# An antibody Fv against an archaeal Trm112p-like protein

The starting design is an antibody Fv that sits across a short N-terminal helix and the adjoining loop of a Trm112p-like protein from Archaea.

Target: MNKTMTDILACPIDKNHPLELFEINEKSDIVSEGVLFCPKCTRFYPIIEEIPIMLPDELRDKKQEMEFLENFKDKLPEKIITKAKPWHL

Starting design: VH: QVQLQQSGPRLVRPSQTLSLTCAISGDSVDSGPQIWSWIRQSPSRGLEWLGRTYLDSSWPNKYAVSVESRITVNPDTSRNQFTLQLNSVTPEDTALYYCARDEISGAFVPIFKYWGQGTLVTVSS VL: QSALTQPASVSGSPGQSITISCTGTSSDIGYLDLVHWYQQHPDKAPKVLLYEVSKRSSGVSSRFSGSKSGNTASLTISGLQAEDQADYHCQSYGSKNPYVFGGGTKLTVL

Predicted starting complex, target first:
Amino acid sequence: MNKTMTDILACPIDKNHPLELFEINEKSDIVSEGVLFCPKCTRFYPIIEEIPIMLPDELRDKKQEMEFLENFKDKLPEKIITKAKPWHL
Amino acid sequence: QVQLQQSGPRLVRPSQTLSLTCAISGDSVDSGPQIWSWIRQSPSRGLEWLGRTYLDSSWPNKYAVSVESRITVNPDTSRNQFTLQLNSVTPEDTALYYCARDEISGAFVPIFKYWGQGTLVTVSS
Amino acid sequence: QSALTQPASVSGSPGQSITISCTGTSSDIGYLDLVHWYQQHPDKAPKVLLYEVSKRSSGVSSRFSGSKSGNTASLTISGLQAEDQADYHCQSYGSKNPYVFGGGTKLTVL
Repeated sequence: MNKTMTDILACPIDKNHPLELFEINEKSDIVSEGVLFCPKCTRFYPIIEEIPIMLPDELRDKKQEMEFLENFKDKLPEKIITKAKPWHL
Repeated sequence: QVQLQQSGPRLVRPSQTLSLTCAISGDSVDSGPQIWSWIRQSPSRGLEWLGRTYLDSSWPNKYAVSVESRITVNPDTSRNQFTLQLNSVTPEDTALYYCARDEISGAFVPIFKYWGQGTLVTVSS
Repeated sequence: QSALTQPASVSGSPGQSITISCTGTSSDIGYLDLVHWYQQHPDKAPKVLLYEVSKRSSGVSSRFSGSKSGNTASLTISGLQAEDQADYHCQSYGSKNPYVFGGGTKLTVL
């Protein structure tokens, strides 16, 4: 994900803008792993292989995203890891 | 219905600061963030987005690369308005200036849905 | 300089179809693959005509349609009418400026 997309993208659930960006891994100024976080509804949207998962809850893969949170729990704040919607550790 | 009413001088001399005000009225549409922009229009460049601010937020403003060194956009929540200041103007800044409100679409991107009436500003000696 | 290229003018006769192009690059139209179109009558502010490439705003005739191929978007007006005489602006997003516009197209109905 290009970081400047945070100037454009809004939360798919409540349309809040901007979203908070938490970078985990970066390659050539592109975020390869990270989180977009909505401070209004407290949903997180993982960035996996450069792609932000900006989908409604029913279209998201819970197993994949729980593995993502477990893999990166030491690099993300508690508001994401233990408190975010639609799920957390 | 949201309405945007613009005010400010129509003639500004070169090297001075252009200042415009956009007053907001009507019922708020509470379907997303309060994002407010300035856009200008000239025959040679068409529509050109200049900058935006957030109402009731500490998020930093964003400005167009072409004017970022000279522009300031400020919300004034106490007067329900926001302002444009453009420093060190030249005749190239002669344009029809609009204020606008963003609305978030179904593709989760901002679109300029509400526009002010426009203010023609001439920069000349 | 506008980031998106539109023809400066297009003309057509009543009942004909016309197409207005909007050409960008991978750093603007290709950045999110989204284009919006605004219609602007003389002495009026622009109004959203089409959004998200092909979706019509409320009350917009089905004579107006939109498409995109690669980094080029198109606005097509079928059954051209005198009231369609206006300026038409495309708008997209970009990596430098979050919003980018085309230079605008003046449509004349002959």

Binder residues carry H: or L: for the heavy or light chain and are numbered sequentially along each; unprefixed residues belong to the target. L:Y31, L:L32, L:Y93, H:V109 and H:P110 surround I8 on the helix, while H:R52 and H:K62 form salt bridges with D7. Along the loop, H:I104 and H:F108 cover A10, and H:Y54 hydrogen-bonds to H17. All structures and outcomes here are computed, with no experimental check.

## The light chain at the helix

H:S31P + H:W59P + L:L32Q + L:G94M is expected to hurt. In the parent, the best design so far, L:L32 lies against M5, I8 and L9, and H:W59 against P18 and E20; the other two only graze the target. The candidate cannot be placed reliably. Putting polar glutamine on a hydrophobic patch may contribute, as may the prolines.

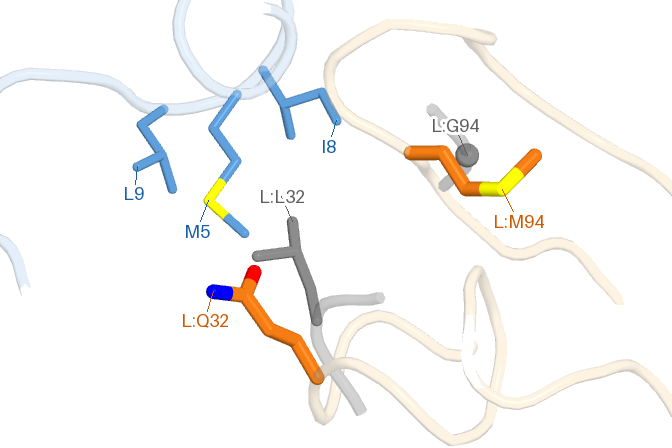
L:L32Q + L:G94M overlaid on the parent's pose near M5, I8 and L9, with old side chains gray, new ones orange and target residues blue. In every panel, a dashed line is a polar contact in that particular model; a bond that most other predictions lack is treated as absent in the text.

L:Y93I comes out behind in the prediction. The CDR-L3 tyrosine rests on I8, and with isoleucine no dependable pose emerges. Hydrophobicity alone seems insufficient here, perhaps because a branched side chain cannot replace a flat ring.

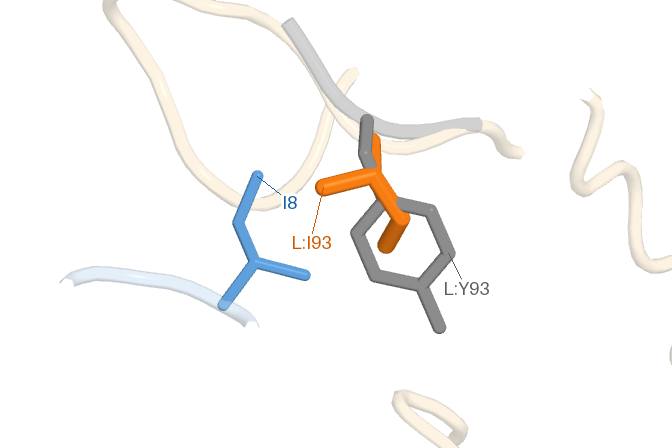
L:Y93I overlaid on the parent's pose beside I8.

Predicted affinity falls with L:Y93E + L:S95Y. A charge replaces the ring on I8, and a bulky ring replaces the serine whose backbone bonds to T4. The pose is uncertain, but burying glutamate against isoleucine would plausibly be costly.

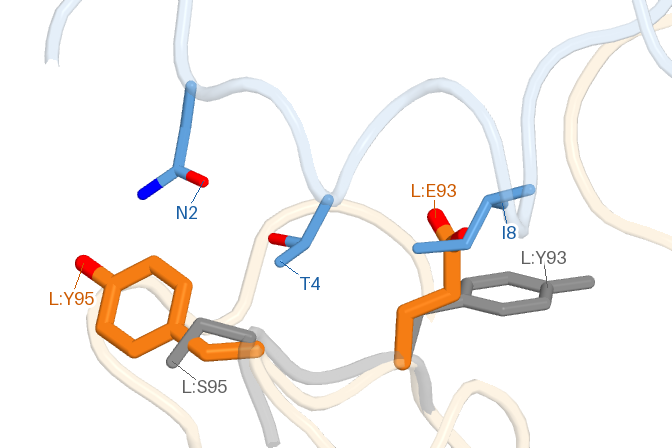
L:Y93E + L:S95Y on the parent's pose, with N2, T4 and I8.

L:Y31D + L:G94M is inferior by the score. In CDR-L1, L:Y31 hydrogen-bonds to N2, T4 and the M5 backbone and lies against N2, M5 and I8, whereas L:G94 only brushes I8. No clear pose results. Aspartate may be too short and polar for this role, or methionine may crowd the helix.

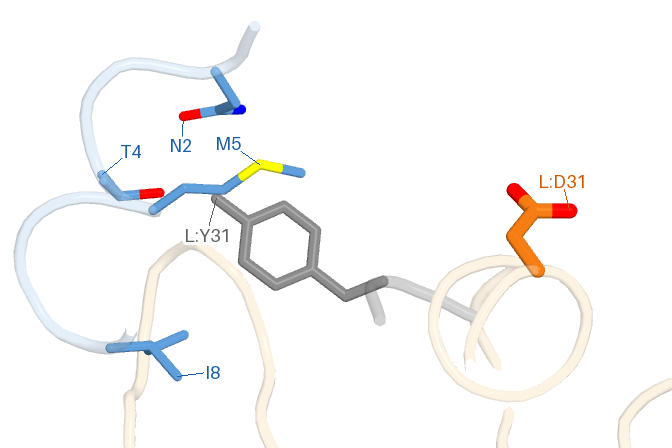
L:Y31D on the parent's pose, with N2, T4, M5 and I8.

H:I111L + L:Y93F comes out ahead in the prediction and becomes the parent. Phenylalanine keeps a ring on I8, suggesting that the hydroxyl is dispensable, while H:111 makes no lasting contact before or after. The H:R52 salt bridge to D7 and the H:W59 contact with E20 disappear, so the contacts do not explain the gain.

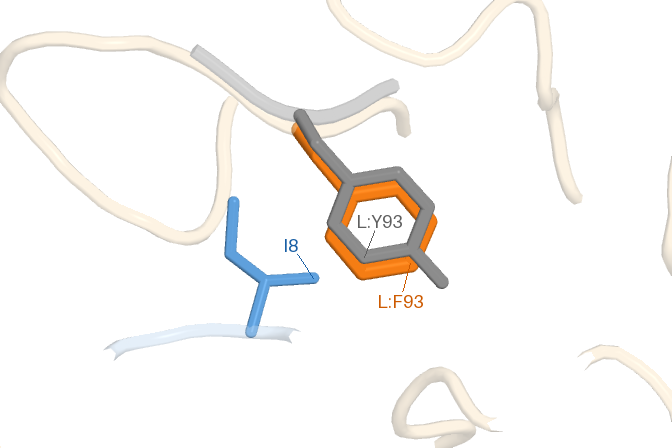
L:Y93F beside I8.

## CDR-H3 and its neighbors

Predicted affinity falls sharply with H:I104L + L:Y31N. The parent's H:I104 sits on A10 and K15, and L:Y31 grips the start of the helix. The candidate has no reliable pose. Asparagine probably cannot reproduce the ring's packing, although leucine's different branching may also matter.

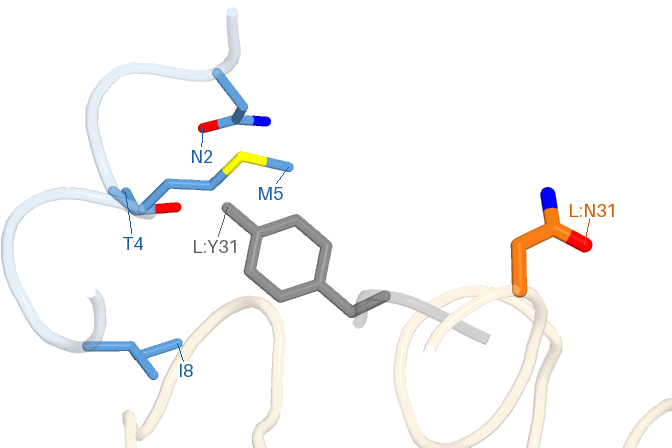
L:Y31N on the parent's pose, with N2, T4, M5 and I8.

H:I104D + L:L32W is expected to hurt greatly. Aspartate brings charge to the nonpolar contact with A10, and tryptophan adds bulk where leucine meets M5, I8 and L9. Either could explain why the binder is no longer placed with confidence.

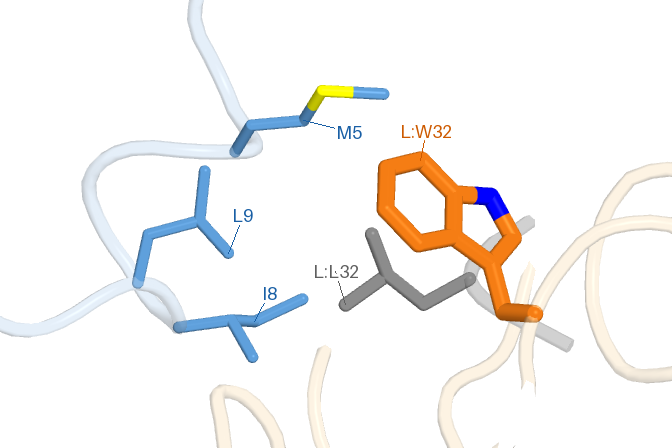
L:L32W on the parent's pose, with M5, I8 and L9.

H:P110S is superior by the score and is carried forward. Serine gives up proline's contact with I8, and the pose shifts. The backbone bond to A10 passes from H:F108 to H:A107, the H:G106 backbone bonds to K15, and H:R52 settles against D7, while H:I104 and H:F108 stop resting on A10. Removing the rigid proline probably lets CDR-H3 realign along the target loop.

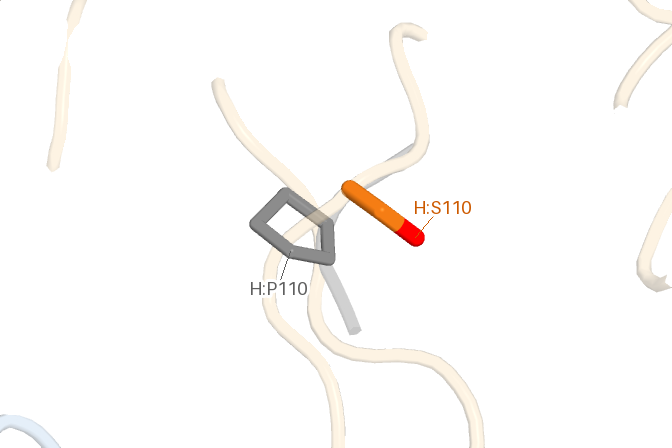
H:P110S, with the old binder laid onto the new pose and no target residue near enough to draw.

Predicted affinity rises with H:W59K + H:F108Y, and both swaps stay. In CDR-H2, lysine retains tryptophan's contact with P18 and adds a hydrogen bond to the H17 backbone. Tyrosine touches L9, where phenylalanine touched I8 as well. H:A107 gains P12 and M54 and H:I104 regains A10, though some contacts with D7, K15 and H17 lapse. The new bond and closer CDR-H3 packing may both contribute.

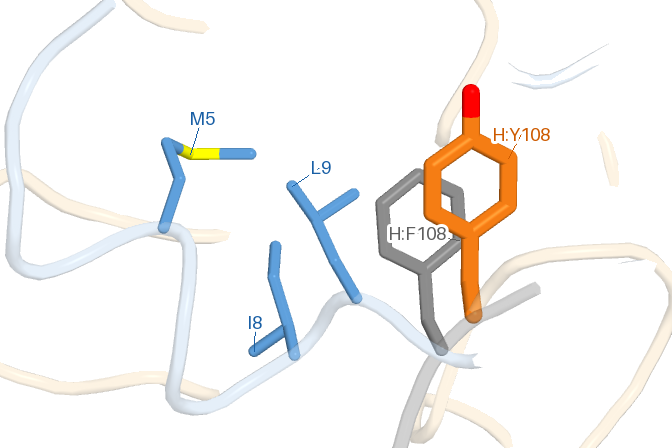
H:F108Y with M5, I8 and L9.

## The rim in CDR-H1 and CDR-L3

H:V29S + L:N97D leaves predicted affinity essentially unchanged, and the parent stays. Neither position engages the target steadily before or after, which probably explains the tolerance.

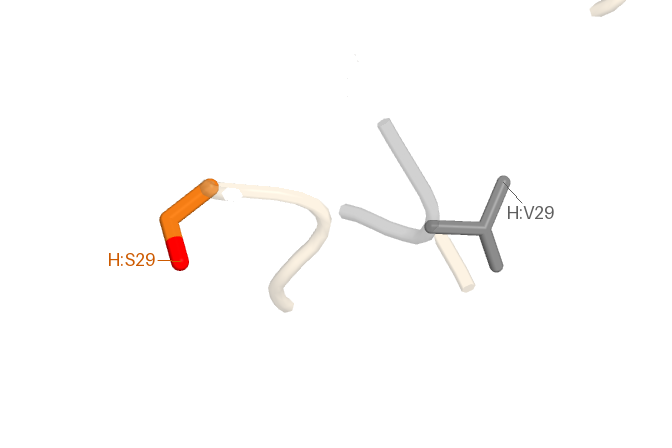
H:V29S, with the old binder laid onto the new pose and no target residue in range.

## CDR-H2 and CDR-H3 along the target loop

H:K59W + H:A107G + H:Y108F + L:F93L comes out far behind in the prediction. Tryptophan loses the bond to H17, and glycine keeps the backbone bond to A10 but lacks the methyl group that meets P12 and M54. Leucine still touches M5 and I8, and phenylalanine extends beyond L9 to M5, I8 and M54. That broader contact apparently cannot offset the lost bond, methyl group or L:93 ring.

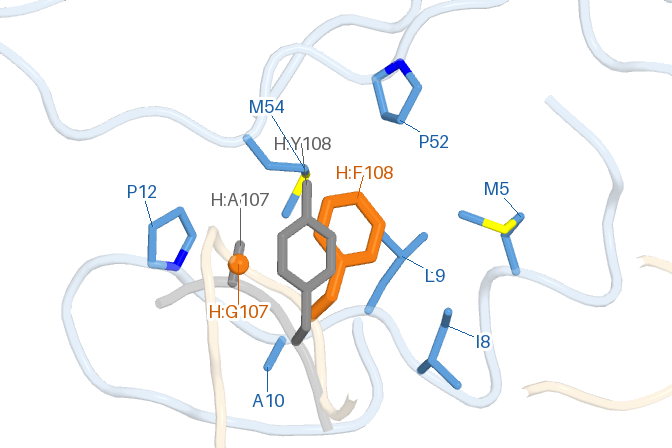
H:A107G + H:Y108F with M5, I8, L9, A10, P12 and M54.

H:S105P + H:K113D is expected to hurt. Neither CDR-H3 position holds the target in either design. Elsewhere, the bond to T4 moves from L:S95 to L:G94, and packing is added at D7 and M5. These contacts offer no clear reason for the decline.

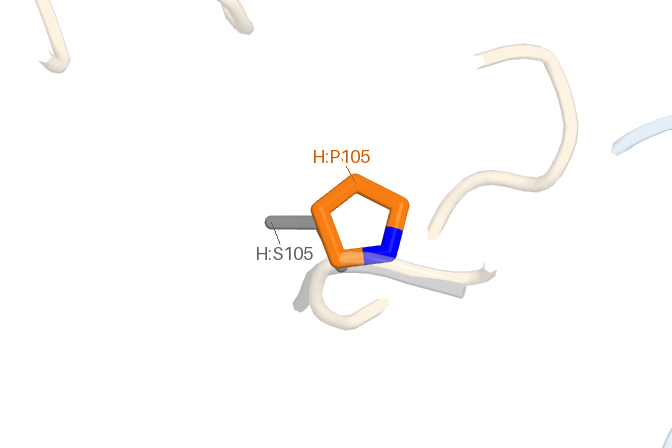
H:S105P, with no target residue near enough to draw.

H:Y54G + H:Y108P is far inferior by the score. The swaps remove one ring that lies against and bonds to H17 and another that rests on L9, leaving no trustworthy pose. Glycine and proline may also reshape their loops.

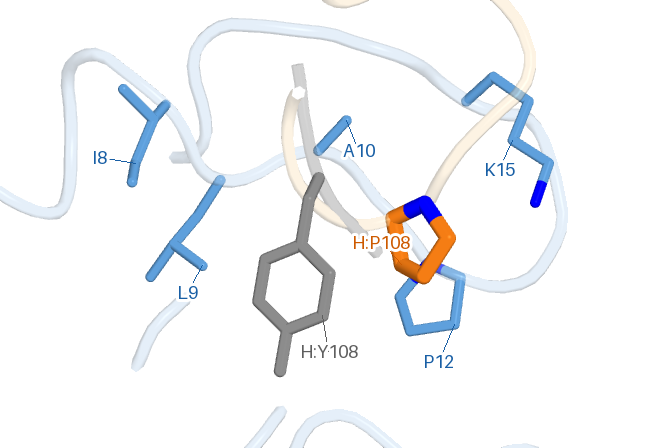
H:Y108P with I8, L9, A10, P12 and K15.

## CDR-H2 and the light-chain edge

H:S58N + H:D102N + H:S105P + L:S95Q is expected to help and becomes the parent. Glutamine keeps serine's backbone bond to T4, and its longer side chain hydrogen-bonds to N2. H:P105 now grazes K15, while H:58 and H:102 remain without steady contact. H:P33 and the H:I104 backbone engage K15, and H:R52 bonds to H17. The added polar contacts may explain the gain, but no single swap can be credited.

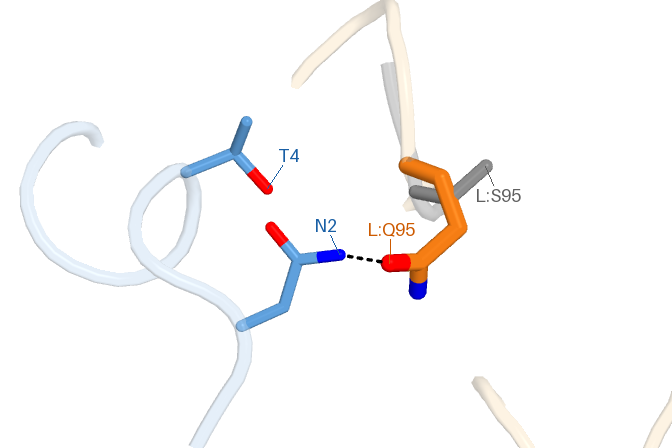
L:S95Q with N2 and T4.

Predicted affinity falls steeply with H:Y54S + L:Y31F. Serine loses the hold on H17, and the H:R52 bond to that histidine goes too. L:Y31, which in this parent bonds to the E50 backbone and rests on I51, becomes a ring that touches I51 and P52 but cannot donate that bond. A restored H:R52 salt bridge to D7 apparently does not compensate.

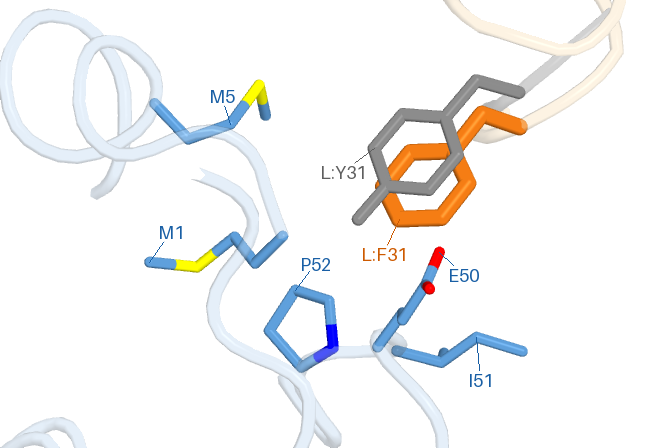
L:Y31F with M1, M5, E50, I51 and P52.

## The whole interface

The best design carries H:S58N + H:W59K + H:D102N + H:S105P + H:F108Y + H:P110S + H:I111L + L:Y93F + L:S95Q. It comes out far ahead of the start in the prediction, with a confidently modelled interface.

Final design: VH: QVQLQQSGPRLVRPSQTLSLTCAISGDSVDSGPQIWSWIRQSPSRGLEWLGRTYLDSNKPNKYAVSVESRITVNPDTSRNQFTLQLNSVTPEDTALYYCARNEIPGAYVSLFKYWGQGTLVTVSS VL: QSALTQPASVSGSPGQSITISCTGTSSDIGYLDLVHWYQQHPDKAPKVLLYEVSKRSSGVSSRFSGSKSGNTASLTISGLQAEDQADYHCQSFGQKNPYVFGGGTKLTVL

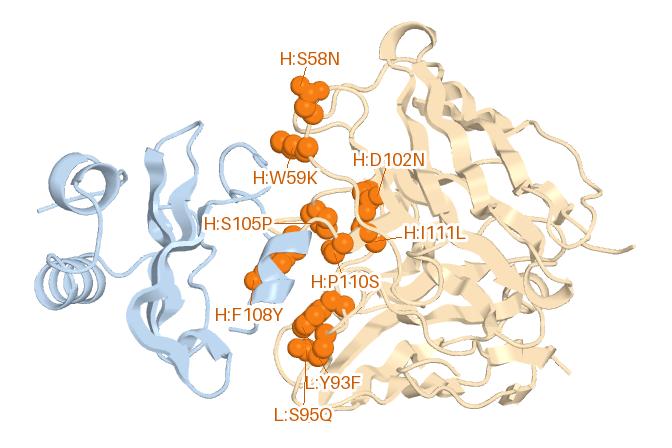
The final complex, with the target pale blue, the binder pale orange and side chains that differ from the start as orange spheres.

The predictions favor aromatic cover for the hydrophobic patch of M5, I8 and L9, supplied by L:F93, L:Y99 and H:Y108. They also favor a CDR-H3 whose backbone bonds to I8, A10 and K15, with serine rather than proline at H:110, alanine at H:107 against P12 and M54, and aliphatic side chains at H:104 and H:109. Around this core, the favored groups are hydrogen-bond donors: H:R52, H:Y54 and H:K59 at H17, L:Q95 at N2, L:Y31 at the E50 backbone, and positively charged H:K62 at D7.

The predictions argue against losing the ring at L:93, replacing the tyrosines at L:31 and H:54, and putting charge or extra bulk on the hydrophobic contacts. Only the preferences for serine over proline at H:110 and tyrosine over isoleucine at L:93 rest on single swaps; the others are inferred from combined swaps and modelled contacts.